The target was the nucleoid-associated protein YbaB from Micromonosporaceae. Its binding site was helical, combining exposed aromatic and aliphatic side chains with small alanines and several charged residues.

Target sequence: MKDIDAADEWLQDWTARIDAQAARAAQLAQRVAGLSAHARGDYAAVTVGANGQVVDLRLDDRMYELSPRDLSAEILAVMRSAQASLVDLVAAEVHDTVGSDSSTGQAVLDGFSRRFPTPGPSHG

The starting design was a 71-residue minibinder: SIEDLFSLLKQVVPSKISEGAIEIAKVAKKVVKDFFIKNPDIKEKVAKSDKAKKQLDEIVDDGFAAIASQI

Structure prediction before any mutation:
């Protein structure tokens, strides 16, 4: 009797923990899907969406100071900066939902970091 | 046996990864509850075993992490 009651209490608690973990994981997915990130350089500004895709590109009138090759390089550099900022936003969402130490959070961050690597600290 | 429960979960949980975290939670709870109805002695053994509880948590956590790698 007492062992059955204790086992039922454990099972109820386990059930509640699993539901809470699933809810936090679903919340993380929803929050990440709503993210965007922005970066600005001297000649261009870029906004990226949740998958790192460019959703807005703004060019400054100073763009005519650059060759087409140099302007293209500037746009790509600003895009990579926006994508690096996206990874930082994902890290914050991981911390606020599932926790930075969780297997779920680590898997999300590993995926985004692999897709949008930041330059090494010695270069930055 | 406890090992039979874990083997079943390790088979079922990965099969639901494409459906999301809420569905993994649903299927894990259903499998465990149905197993314990048929095997009340195993329910008692798991409830008293920190090792079994940890293994149960790990199987479900692996499912959540596998979903997360697809975000």

All structures and binding effects were computed with a model, and none was measured. Each mutant was built from and compared with the template, the best design up to that point, and its mutations were kept only if it became the new template. Mutated positions always refer to the binder.

## Mutant 1

With A to K at position 28 and F to Y at position 64, the binder was predicted to underperform the template. K28 reached target I18 from helix 2, while Y64 in helix 4 kept its packing on target Q21 and A22 and added T104. Binder D57 lost its hydrogen bond to target W14. Both mutations put polar groups near a largely nonpolar surface, a possible cost.

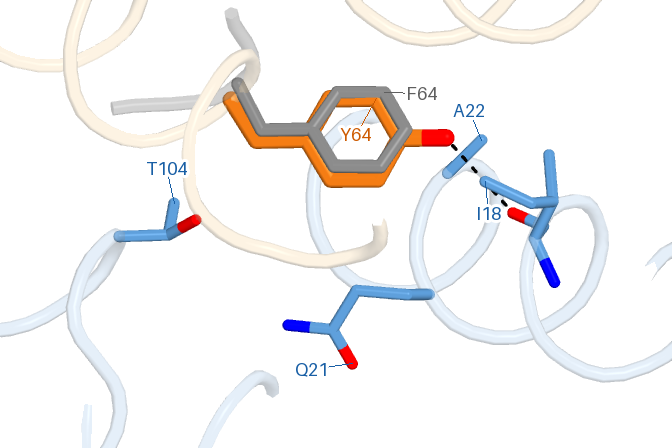
F to Y at position 64 near target I18, Q21, A22 and T104, with the old side chain gray, the new one orange and target residues blue. In every panel, a dashed line is a polar contact in that particular model; the text follows the consensus of the predictions, so the two can differ.

## Mutant 2

For F to L at position 36 and K to R at position 48, the predicted effect on binding was neutral. The smaller L36 in helix 2 still met target W10 but no longer L11, and R48 in helix 3 only grazed target D3. An aliphatic side chain apparently sufficed at 36.

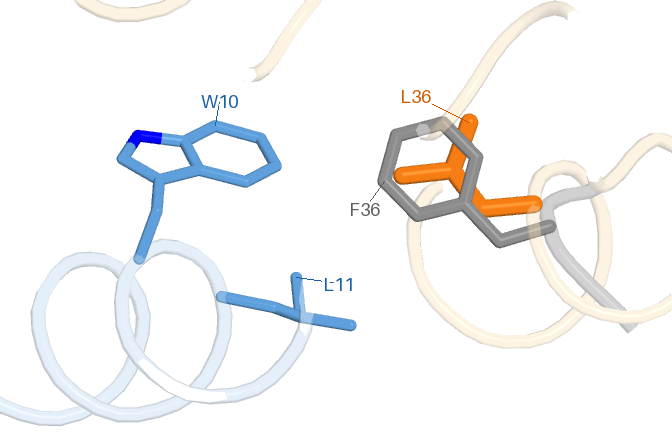
F to L at position 36, with target W10 and L11.

## Mutant 3

The variant with A to W at position 25, V to F at position 32 and E to D at position 44 was expected to bind about as well as the template. In helix 2, W25 extended the alanine's contact with target I18 to W14, T15, D19 and A22, hydrogen bonding to D19, while F32 stayed on target W14. D44 lay near target D3, and repulsion between these acids may have offset the added packing.

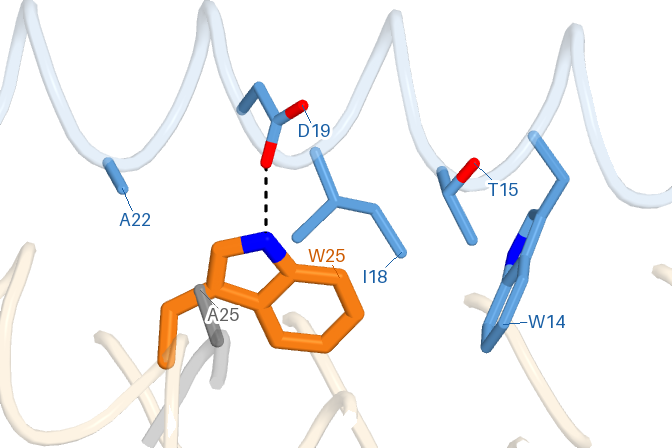
A to W at position 25, with target W14, T15, I18, D19 and A22.

## Mutant 4

A to P at position 21 together with I to L at position 71 was favorable for predicted binding. P21 in helix 2 touched target A25 and A26 as well as A22. The terminal L71 traded target V32 for V108, keeping its contact with target A29 and its backbone hydrogen bond to R115. Either mutation may have improved the nonpolar fit, and the pair formed the new template.

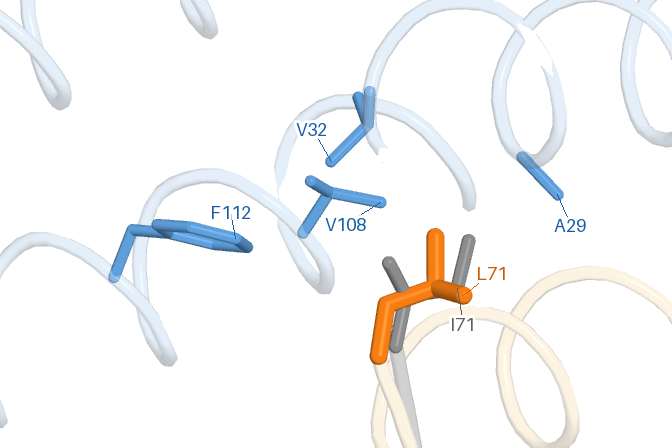
I to L at position 71, with target A29, V32, V108 and F112.

## Mutant 5

Carrying I to Y at position 22 and K to N at position 48, the binder was predicted to track the template closely. Y22 in helix 2 spread from target A22 onto A23 and A26, whereas N48 gave up the template's salt bridge to target D3. These effects were either small or cancelled out.

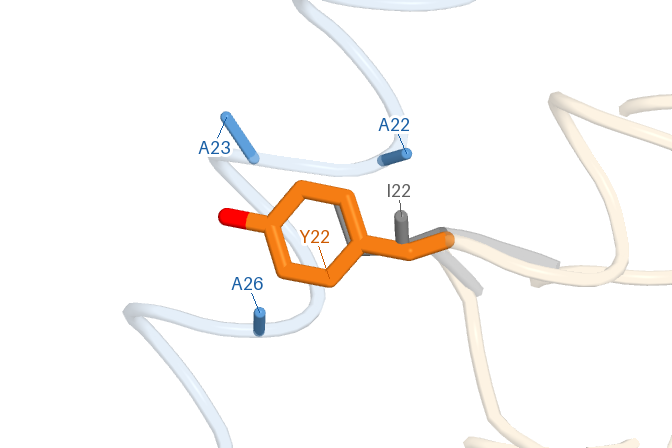
I to Y at position 22, with target A22, A23 and A26.

## Mutant 6

For A to L at position 28, F to Q at position 36 and L to K at position 56, the predicted effect was strongly unfavorable. L28 reached target I18, and Q36 lost target L11 while gaining A7. K56 in helix 4 left target W10, stayed on W14 and formed a salt bridge with D13. The salt bridge from binder K43 to target D8 disappeared. Replacing hydrophobic cover on the tryptophans with polar groups was a plausible cause.

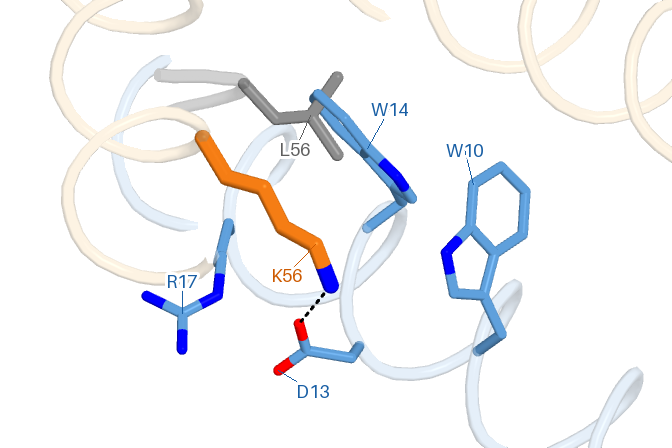
L to K at position 56, with the old binder laid onto the new pose, near target W10, D13, W14 and R17.

## Mutant 7

The variant with A to P at position 25, A to S at position 28 and A to E at position 65 was expected to bind far worse. P25 lost target I18, S28 made no lasting contact, and E65 remained against target S103. The binder shifted, and its P21 came off the target alanines. A proline within helix 2 may have distorted it, although the new charge at 65 could also have contributed.

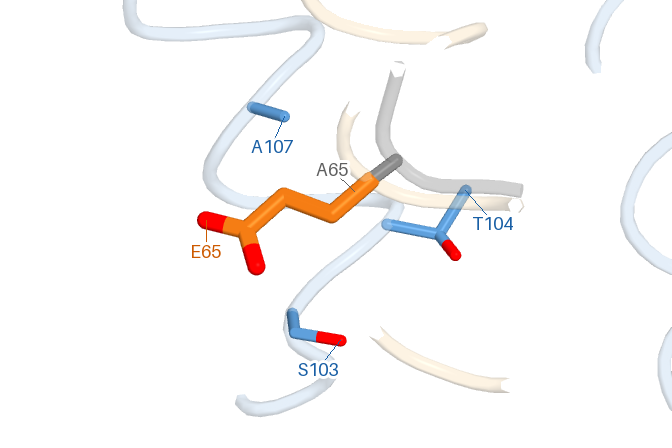
A to E at position 65, with target S103, T104 and A107.

## Mutant 8

The combination of I to Y at position 22, K to M at position 48 and D to N at position 57 was neutral for predicted binding. Y22 again covered the target alanines, and M48 lost target D3. N57 in helix 4 kept the hydrogen bond to target W14 but not the salt bridge to R17, which binder D61 took over, perhaps in compensation.

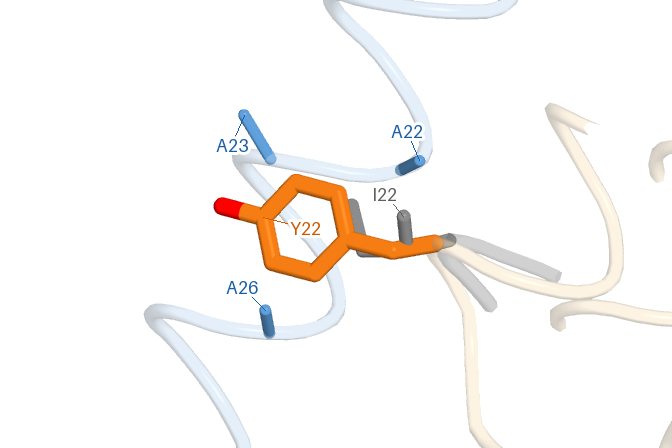
I to Y at position 22, with target A22, A23 and A26.

## Mutant 9

With V to L at position 46, L to F at position 56 and V to I at position 60, the binder was predicted to fall short of the template. L46 in helix 3 and F56 kept the same partners among the target tryptophans, and I60 in helix 4 added target W14 to I18. Binder D57 lost its hydrogen bond to target W14, suggesting that the larger side chains crowded this region.

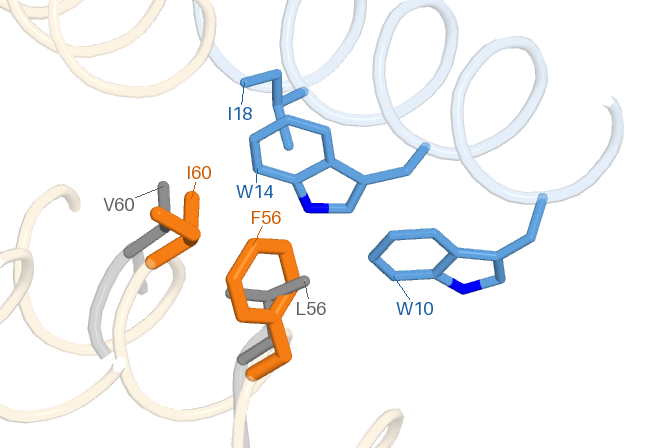
L to F at position 56 and V to I at position 60, with target W10, W14 and I18.

## Mutant 10

For F to Y at position 36 and K to L at position 53, the computed effect on binding was unfavorable. Y36 still lay on target W10 and L11, and L53 in helix 4 still lay on W10. The contacts did not explain the loss.

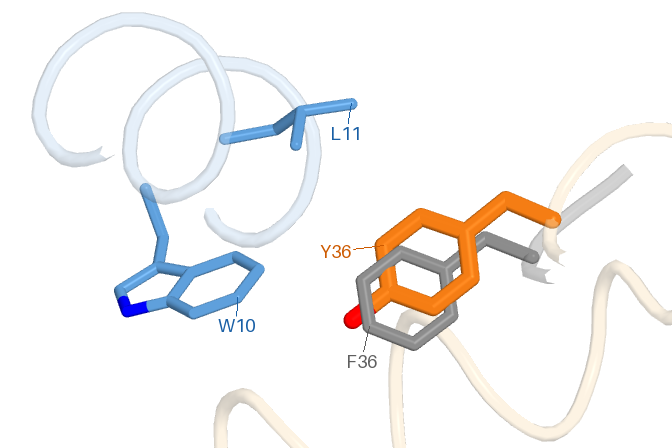
F to Y at position 36, with target W10 and L11.

## Mutant 11

The variant with E to R at position 44 and K to R at position 53 was expected to bind about equally well. R44 in helix 3 removed an acid from beside target D3 but only brushed target A7. R53 retained both the lysine's charge and its packing on target W10.

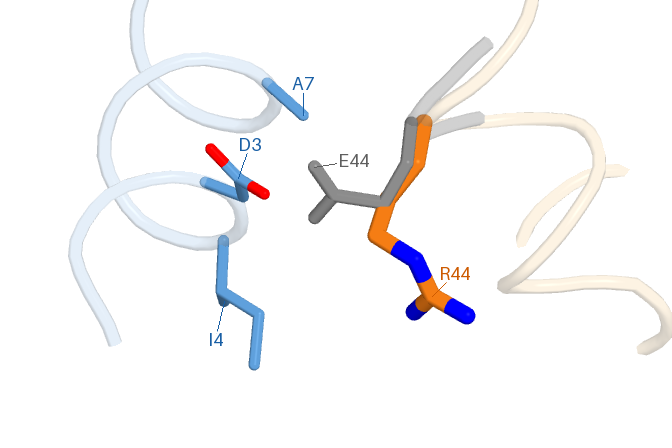
E to R at position 44, with target D3, I4 and A7.

## Mutant 12

K to N at position 48, G to A at position 63 and A to M at position 68 were jointly favorable for predicted binding. In helix 4, A68 had touched only target T104, whereas the long, flexible M68 also reached target A25, L28, A29 and V108. A63 made no stable contact but may have steadied the helix, and N48 lost target D3. The methionine's packing was the likeliest explanation, though it was not tested alone. This mutant became the template.

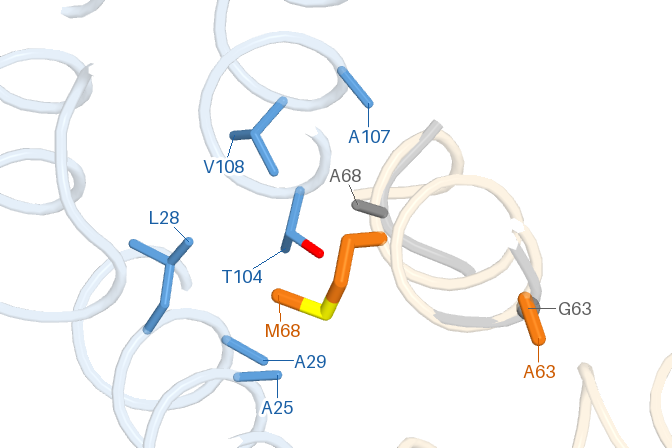
A to M at position 68 and G to A at position 63, with target A25, L28, A29, T104, A107 and V108.

## Mutant 13

With K to Y at position 43 and E to M at position 44, the binder was predicted to match the template. In helix 3, Y43 replaced the salt bridge to target D8 with hydrogen bonds to that side chain and to the backbone of A7 and D8, and added packing on target W10 and L11. M44 settled against target D3, I4 and A7. These gains may only have balanced the lost ion pair.

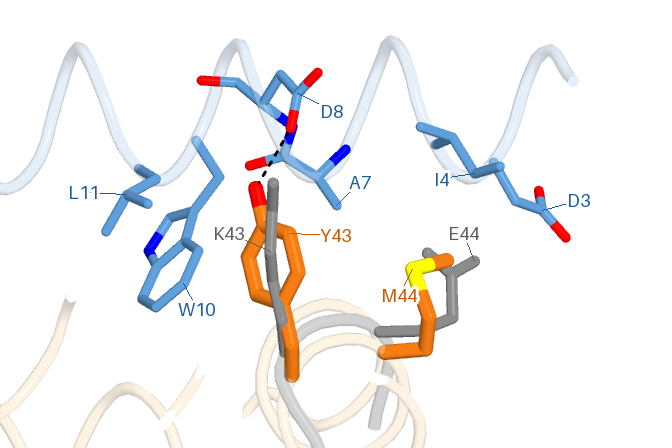
K to Y at position 43 and E to M at position 44, with target D3, I4, A7, D8, W10 and L11.

## Mutant 14

For F to Y at position 35 and K to Y at position 43, the predicted effect was neutral. Neither ring at 35, in helix 2, engaged the target consistently. Y43 repeated its contacts, while binder A47 lost its packing on target W10.

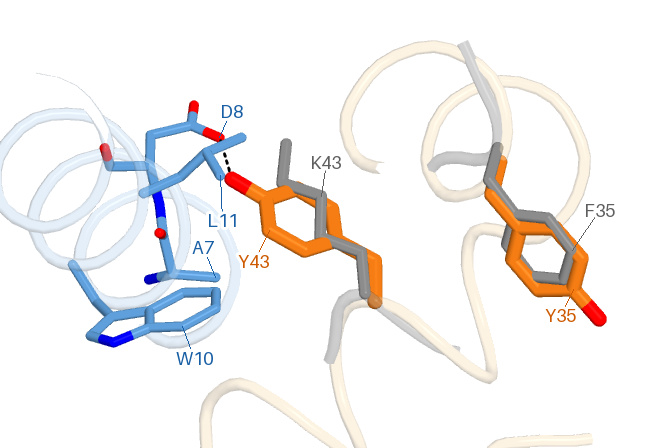
K to Y at position 43 and F to Y at position 35, with target A7, D8, W10 and L11.

## Mutant 15

The variant with Q to K at position 11, K to Y at position 43 and K to A at position 45 was expected to bind much like the template. Positions 11 in helix 1 and 45 in helix 3 held no steady target contact before or after. Y43 made the same exchange at target D8, again without apparent benefit.

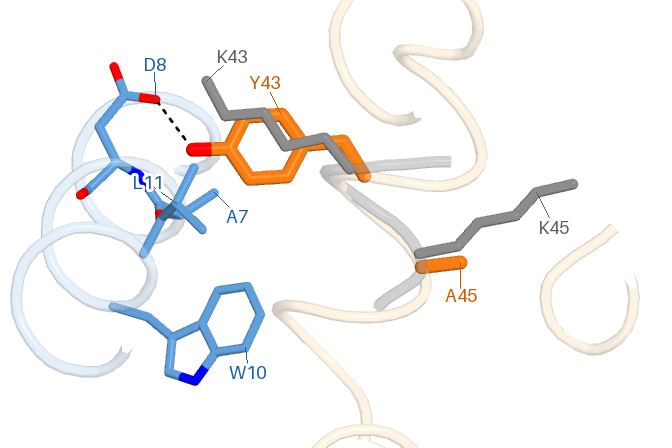
K to Y at position 43 and K to A at position 45, with target A7, D8, W10 and L11.

## Mutant 16

Combining I to Y at position 22, K to Y at position 43 and E to M at position 44 was neutral for predicted binding. Y22 added target A23, and Y43 and M44 behaved as in mutant 13. Broader contact at these positions again brought no clear gain.

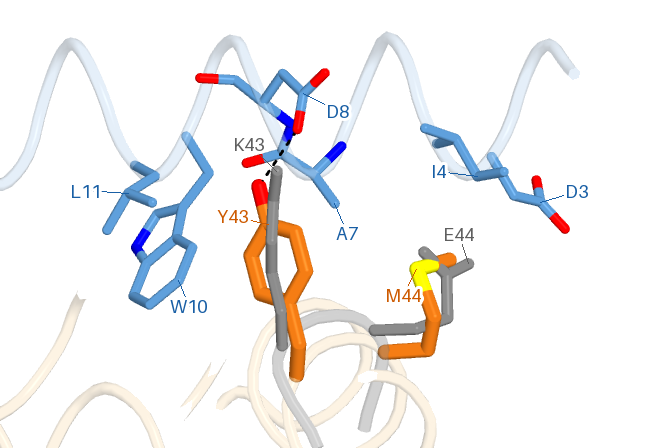
K to Y at position 43 and E to M at position 44, with target D3, I4, A7, D8, W10 and L11.

## Final design

Mutant 12 was the best design overall, with a confidently modelled interface and better predicted binding than the start. It carried P21, N48, A63, M68 and L71.

Final sequence: SIEDLFSLLKQVVPSKISEGPIEIAKVAKKVVKDFFIKNPDIKEKVANSDKAKKQLDEIVDDAFAAIMSQL

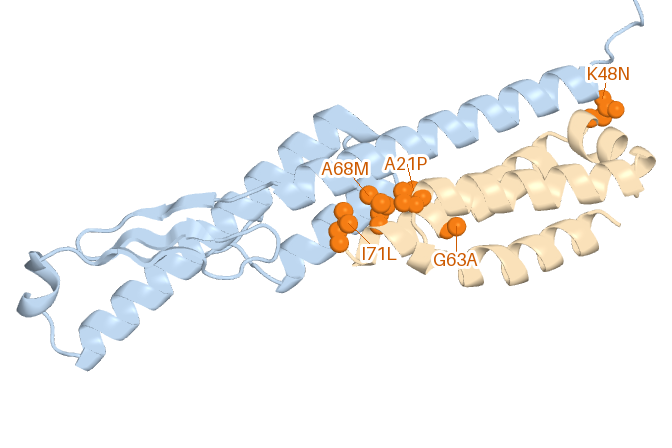
The final complex, with the target pale blue, the binder pale orange and side chains that differ from the start as orange spheres.

The predictions favored nonpolar packing on the target surface formed by A25, A26, L28, A29 and V108. Both improvements added contacts there, through a compact proline at binder position 21, a long methionine at 68 and a leucine at 71, although no mutation was tested alone.

Target W10, L11, W14 and I18 were best served by the existing binder residues V32, F36, V46, L56 and V60, with lysine or arginine at 53. Binder F64 covered target Q21 and A22. Salt bridges joined binder K29, K43 and D57 to target D19, D8 and R17, but mutants with tyrosine at 43 or asparagine at 57 did about as well. Positions 22, 44 and 48 also tolerated varied side chains.

The predictions argued against polar groups at 36, 56 or 64, enlarging 46, 56 and 60 together, leucine at 53, proline at 25, glutamate at 65 and replacing the alanine at 28. Each of these warnings came from mutants with several mutations, so individual responsibility remained uncertain.